# Shaping a minibinder for a Lichenibacterium transcriptional regulator

The starting design is a helical minibinder of 90 residues. It lays its first helix across the target, a transcriptional regulator from Lichenibacterium (possibly just one domain), with its second and fourth helices on either side. All structures and binding effects here are computational estimates that experiments would have to confirm.

Target: MTPVQVRMARAALDMTAEELSKEAGLSPEDVAQLERGGQEGIASARLRTTFEGAGIAFLDADGVRYDPRLTMAKTVPLEEMNSYNDE

Starting design: SEKELRLRQIQYQLLNDMFDAYDDFEKYKLSPEEAIKNFNKKLEKYKKVLSKKSIKEIKKLFEKLVYSKGSKDFESSLEELIDYIKFGIN

Folding the sequences together gives this model.
Amino acid sequence: MTPVQVRMARAALDMTAEELSKEAGLSPEDVAQLERGGQEGIASARLRTTFEGAGIAFLDADGVRYDPRLTMAKTVPLEEMNSYNDE
Amino acid sequence: SEKELRLRQIQYQLLNDMFDAYDDFEKYKLSPEEAIKNFNKKLEKYKKVLSKKSIKEIKKLFEKLVYSKGSKDFESSLEELIDYIKFGIN
């Protein structure tokens, strides 16, 4: 996930850096650093997971694809998930 | 489908729980054993929605991740655990 891809993904979701940092559980500084000169590690993996949960797919090289139908924005916490799969 | 959406919800929550456990490991300078114990406690709620095989494999991969801290194997260990959660659980 490159800095360009991070900026493209955030633009596709129409999120501010502050909204993204809150959603990803990252500091605003972590988001800013990943947008300018990203590093491998936990922060990068968190941000990628957040984007993918919002419907972003990262393509090879510098591409992103956005499918808003895949968003997790209205998920129920696991603690409230029972064996509902039977029904 | 509803079943596919529910699986994605489980994967998303599990990934975040894993990231939180690893961040706590570093932030509080926990021993590997304490970090693993804390993550295993977080896994208890997933036993009702994931197979015993999946739970066992996730525990194993998180242990590998914790013991890979600071080594050249860390990034591959992290990717392996993330990929298992995304593609291997049932």

On helix 1, binder Tyr12, Leu15 and Phe19 meet the target helix running through Ile42, Ala45, Arg46 and Thr49, while binder Asp20 and Asp23 form salt bridges with Arg46. Binder helix 2 covers target Leu78, and helix 4 reaches target Ile42. Each step mutates the template, the best design so far, and is judged against it.

## E75L

Binder Glu75, on helix 4, sits near the like charge of target Glu40. What does leucine do here?

Predicted affinity is higher, and E75L joins the template. Leu75 rests against Glu40, and binder Leu78 now also reaches target Gly41. Removing the repulsion probably lets this edge settle closer.

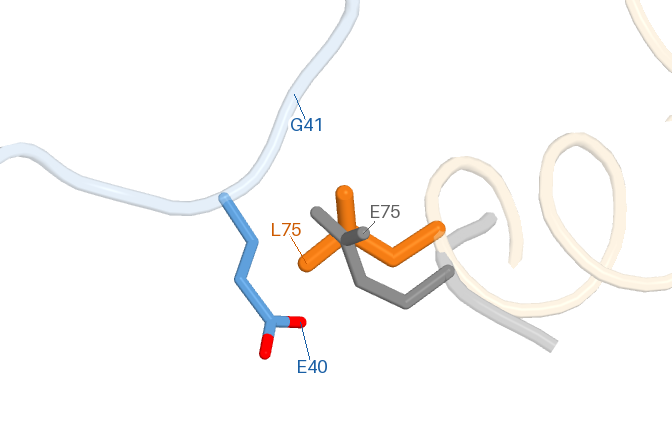
E75L beside target Glu40 and Gly41, with the old side chain gray, the new one orange and target residues blue. Each close-up shows one of several predicted models, with close polar atoms joined by dashes; some don't hold up in repeat predictions, and the text doesn't count them.

## D23E+L78T

Binder Asp23 pairs with target Arg46, and binder Leu78 covers target Gly41 and Ile42. How do a longer acid and a small polar residue fare?

The pair is far inferior by the score. Glu23 keeps the salt bridge, but Thr78 only grazes target Ile42 and Ala45. Lost hydrophobic packing is the likelier cause, though neither mutation is tested alone.

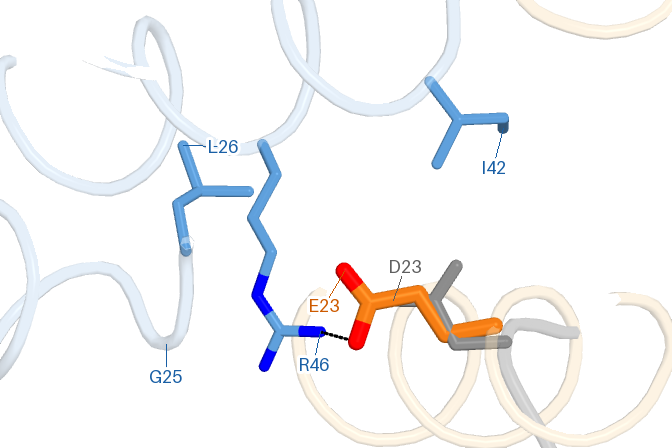
D23E with target Gly25, Leu26, Ile42 and Arg46.

## E79D

Binder Glu79, on helix 4, makes no lasting target contact. Does shortening it matter?

Predicted affinity is about the same, and the template stands. Asp79 keeps the charge and likewise stays clear of the target.

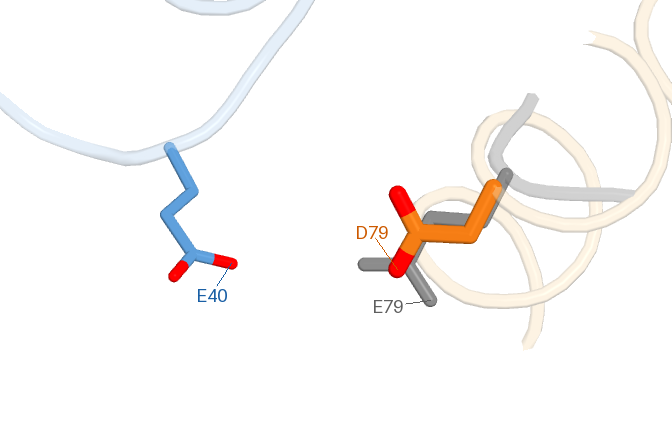
E79D with target Glu40.

## Q9E+L78V

Binder Gln9, on helix 1, lies against target Met72, Thr75 and Met81, and binder Leu78 against Gly41 and Ile42. What follows from an acid at the first site and valine at the second?

Together they are predicted to impair binding. Glu9 only brushes Met72, and Val78 hardly reaches target Ile42 and Ala45. Binder Asp23 also loses its salt bridge, and binder Arg8 its hold on target Leu70. Either mutation could be responsible, but both smaller replacements for binder Leu78 have now packed poorly.

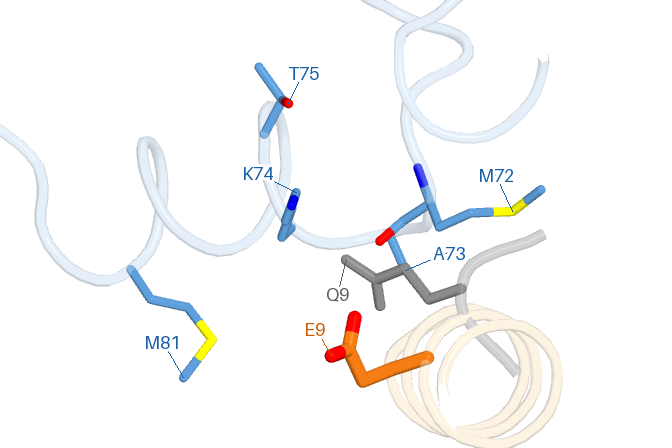
Q9E with target Met72, Ala73, Lys74, Thr75 and Met81.

## F19Q

Binder Phe19 sits among target Ile42, Ala45, Arg46 and Thr49. What happens with glutamine?

Predicted affinity is far lower. The variant cannot be placed reliably on the target, so its contacts are unknown. Presumably a flexible amide cannot replace the broad nonpolar face of the ring.

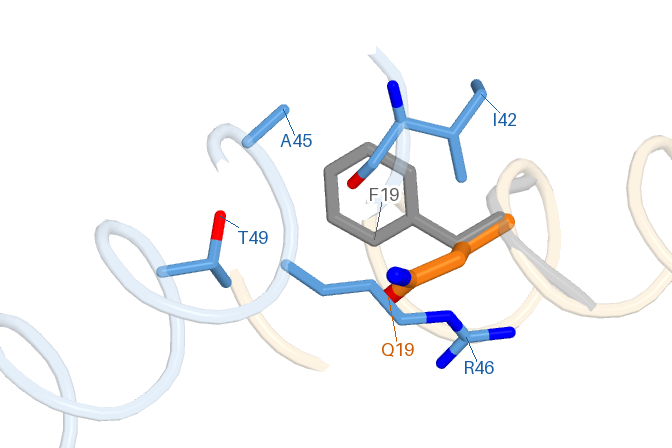
F19Q laid onto the template's pose, with target Ile42, Ala45, Arg46 and Thr49.

## G88K

Binder Gly88, near the end of helix 4, has no stable target contact. What does lysine bring?

The mutation is predicted to be harmless but offers no gain, and is not kept. Lys88 finds no partner either.

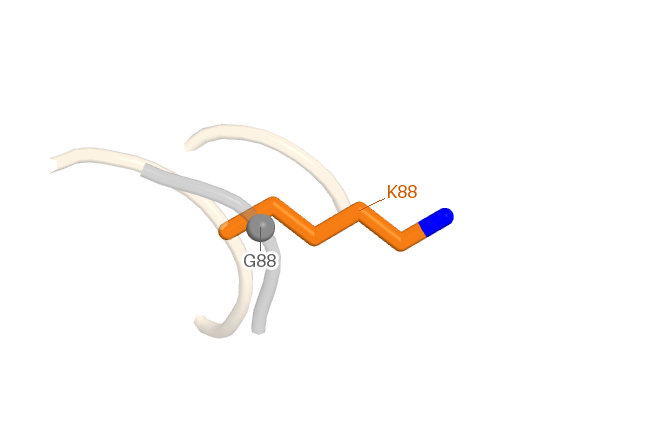
G88K, with no target residue near enough to draw.

## N16Q

Binder Asn16, on helix 1, only skims target Arg46 and Thr49. What does a longer amide do?

It is predicted to be harmful. Gln16 hydrogen bonds to Arg46, while binder Leu78 loses touch with target Gly41. The new bond may not repay the cost of taking polar groups out of water.

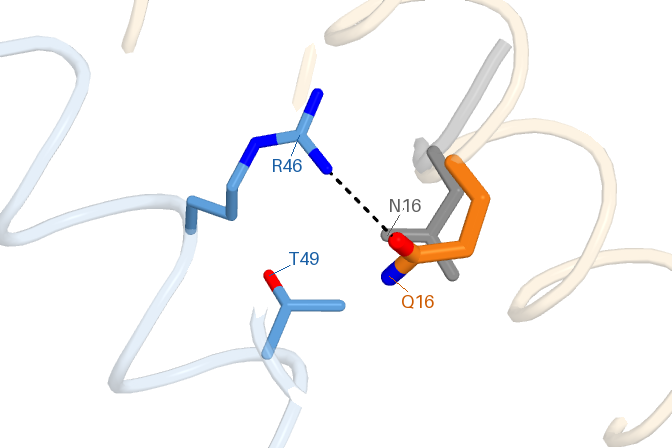
N16Q with target Arg46 and Thr49.

## L5M+K45R

Binder Leu5, on helix 1, touches target Met72, and binder Lys45, on helix 2, touches target Leu78. How do two conservative swaps compare?

The variant is level by the score, so the template stays. Met5 lets go of Met72, while Arg45 keeps the Leu78 contact and forms a salt bridge with target Glu79. The effects may cancel, or both may be small.

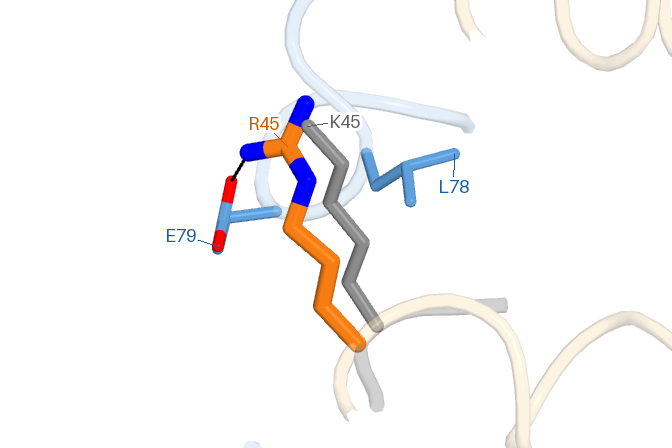
K45R with target Leu78 and Glu79.

## D23T+L75E

Binder Asp23 bridges to target Arg46, and binder Leu75 leans on target Glu40. What if the first becomes threonine and the second returns to glutamate?

Predicted affinity is lower. Thr23 offers Arg46 a hydrogen bond in place of the salt bridge, Glu75 again faces a like charge, and binder Phe74 leaves target Ile42. Undoing E75L could explain the drop, so the cost of D23T is uncertain.

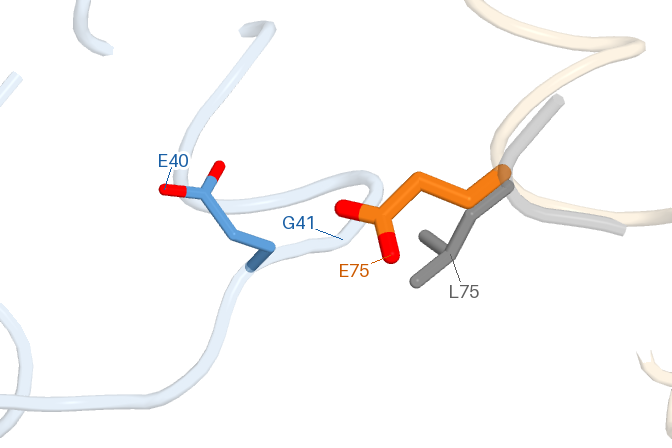
L75E with target Glu40 and Gly41.

## N16F

Binder Asn16 still makes only glancing contact with target Arg46 and Thr49. How does an aromatic ring fare here?

It is predicted to improve binding, and N16F enters the template. Phe16 spreads over target Ala24, Thr49 and Thr50, all of which offer methyl groups. Set beside N16Q, this suggests that the patch rewards nonpolar cover more than hydrogen bonding.

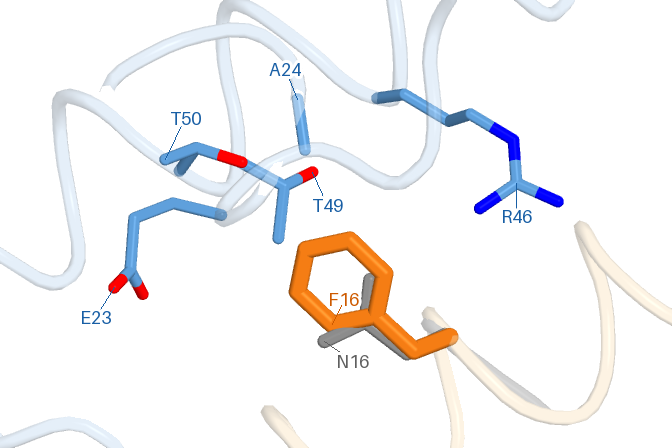
N16F with target Glu23, Ala24, Arg46, Thr49 and Thr50.

## L7M+Q13M

On helix 1, binder Leu7 has no persistent target contact, while binder Gln13 touches target Val76 and hydrogen bonds to its backbone. What does methionine do at both sites?

The pair is superior by the score, and both mutations are carried forward. Met13 gives up the hydrogen bond but lies along target Thr75, Val76 and Leu78, and binder Tyr12 gains target Ala73. Met7 stays off the interface, so Met13's fit to this largely nonpolar stretch is the likelier cause, though it is not isolated.

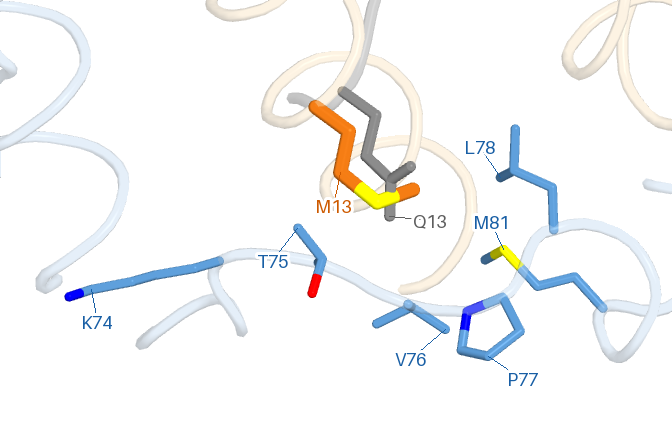
Q13M with target Lys74, Thr75, Val76, Pro77, Leu78 and Met81.

## F19E

Binder Phe19 contacts target Ile42, Ala45, Thr49 and the positively charged Arg46. What does an acid do in its place?

The mutation is predicted to impair binding. Glu19 touches Ala45 and Arg46 and hydrogen bonds to Thr49, but no longer reaches Ile42, and binder Phe16 slips off target Ala24. As with glutamine, a polar side chain seems a poor substitute for the ring.

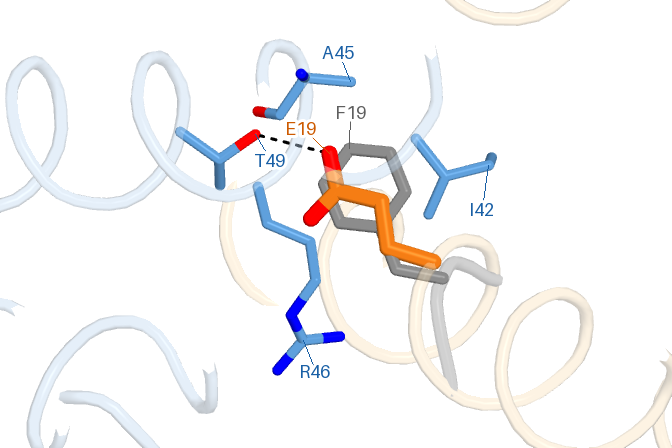
F19E with target Ile42, Ala45, Arg46 and Thr49.

## K48Y

Binder Lys48, on helix 2, lies against target Glu79. Does tyrosine make a difference?

Predicted affinity is essentially unchanged, and Lys48 stays. Tyr48 touches target Asn82 instead, apparently trading one peripheral contact for another.

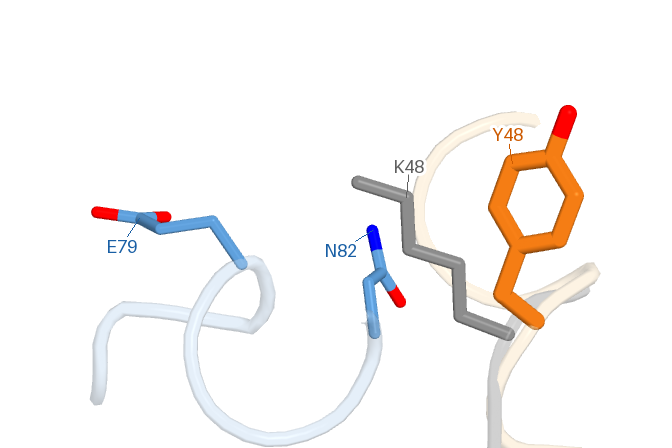
K48Y with target Glu79 and Asn82.

## F16N+D20E

Binder Phe16 covers target Ala24, Thr49 and Thr50, and binder Asp20 pairs with target Arg46. What comes of restoring asparagine and lengthening the acid?

The combination is predicted to be very harmful. Asn16 only skims Thr49, Glu20 loses the salt bridge, and binder Gln9 and Tyr12 release target Ala73. Reversing N16F probably explains part of the loss, and glutamate may be too long to pair well with Arg46.

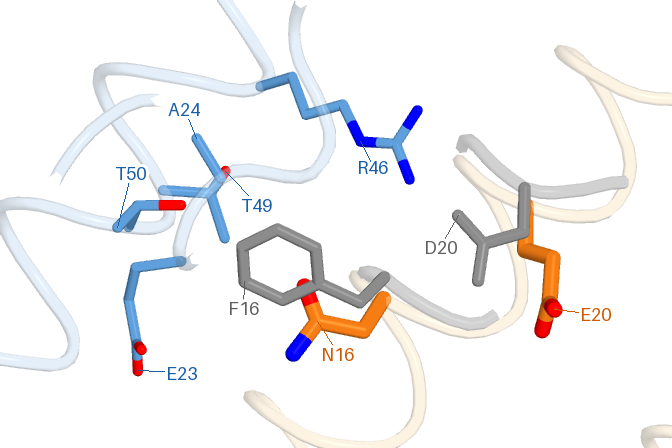
F16N+D20E with target Glu23, Ala24, Arg46, Thr49 and Thr50.

## K48Q

Binder Lys48 still rests on target Glu79. What about neutral glutamine?

The two designs are about equal by the score, and the template is retained. Gln48 shifts to target Leu78. Together with K48Y, this implies that the positive charge here contributes little.

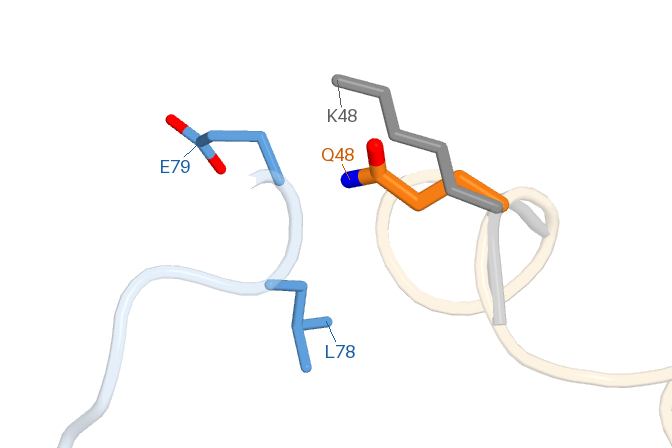
K48Q with target Leu78 and Glu79.

## E4Q+D20K

Binder Glu4 holds no steady contact with the target, whereas binder Asp20 bridges to target Arg46. How do an amide and a reversed charge fare?

Predicted affinity is much lower. Gln4 remains uninvolved, and Lys20 scarcely meets Arg46. Further along the helix, binder Arg8 and Gln9 lose target Met72, although binder Tyr12 gains a hydrogen bond to target Glu52. Replacing a salt bridge with like charges is the probable cause, but D20K is not tested alone.

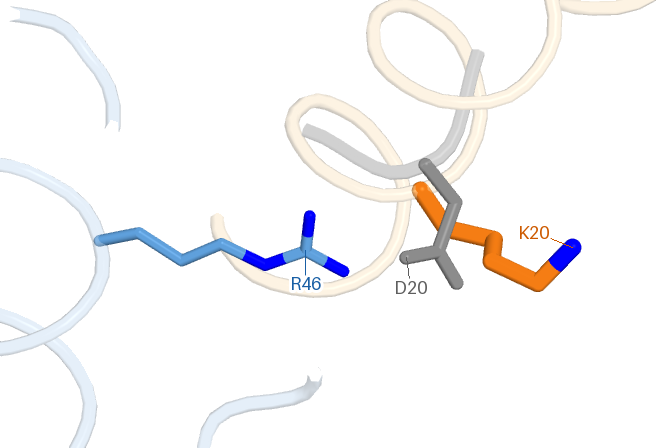
D20K with target Arg46.

## K3D

Binder Lys3, at the start of helix 1, has no regular target partner. Does flipping its charge matter?

The flip is predicted to be harmless, without benefit, and is not adopted. Asp3 also forms no lasting contact, which probably explains the tolerance.

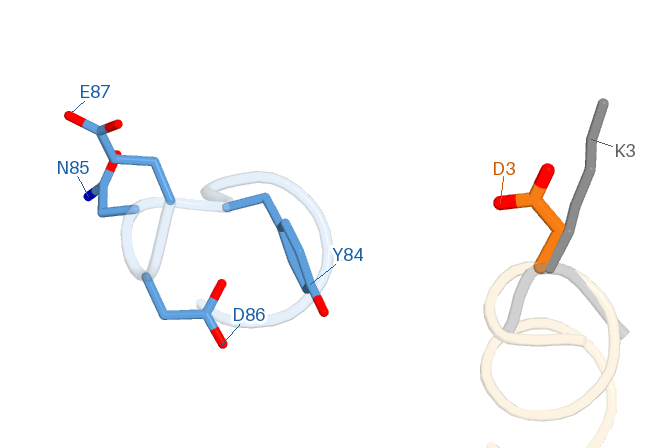
K3D with target Tyr84, Asn85, Asp86 and Glu87.

## R6H

Binder Arg6, on helix 1, rests against target Met81. What does histidine change?

Predicted affinity barely moves, so Arg6 remains. His6 keeps the Met81 contact, which apparently does not need arginine's length or charge.

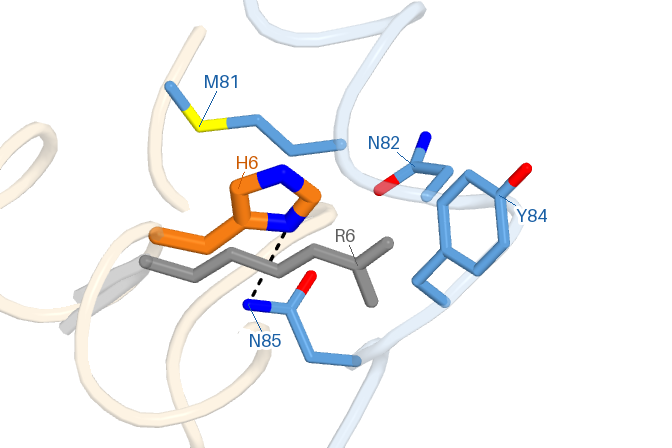
R6H with target Met81, Asn82, Tyr84 and Asn85.

## What this target wants

The best design carries L7M+Q13M+N16F+E75L. It is far superior to the start by the score, and its interface is modelled with confidence.

Final design: SEKELRMRQIQYMLLFDMFDAYDDFEKYKLSPEEAIKNFNKKLEKYKKVLSKKSIKEIKKLFEKLVYSKGSKDFLSSLEELIDYIKFGIN

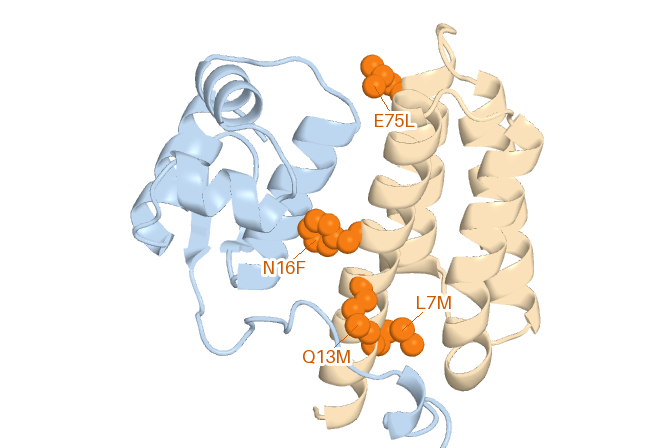
The final complex, target pale blue and binder pale orange, with side chains that differ from the start as orange spheres.

The predictions favor a nonpolar face on binder helix 1: Phe19 over target Ile42, Ala45 and Thr49, Phe16 over target Ala24, Thr49 and Thr50, and probably Met13 along target Thr75, Val76 and Leu78. On helix 4, they favor leucine at binder position 75, beside target Glu40, and apparently at 78, against target Ile42.

Target Arg46 seems best served by acids, especially aspartate at binder position 20, though that evidence comes from paired mutations. Binder positions 3, 6, 48, 79 and 88 tolerate the substitutions tried.

The predictions argue against polar residues at binder positions 16 and 19, even ones that add a hydrogen bond, and against an acid facing target Glu40. Less directly, they discourage a positive charge facing target Arg46 and a smaller side chain at binder position 78.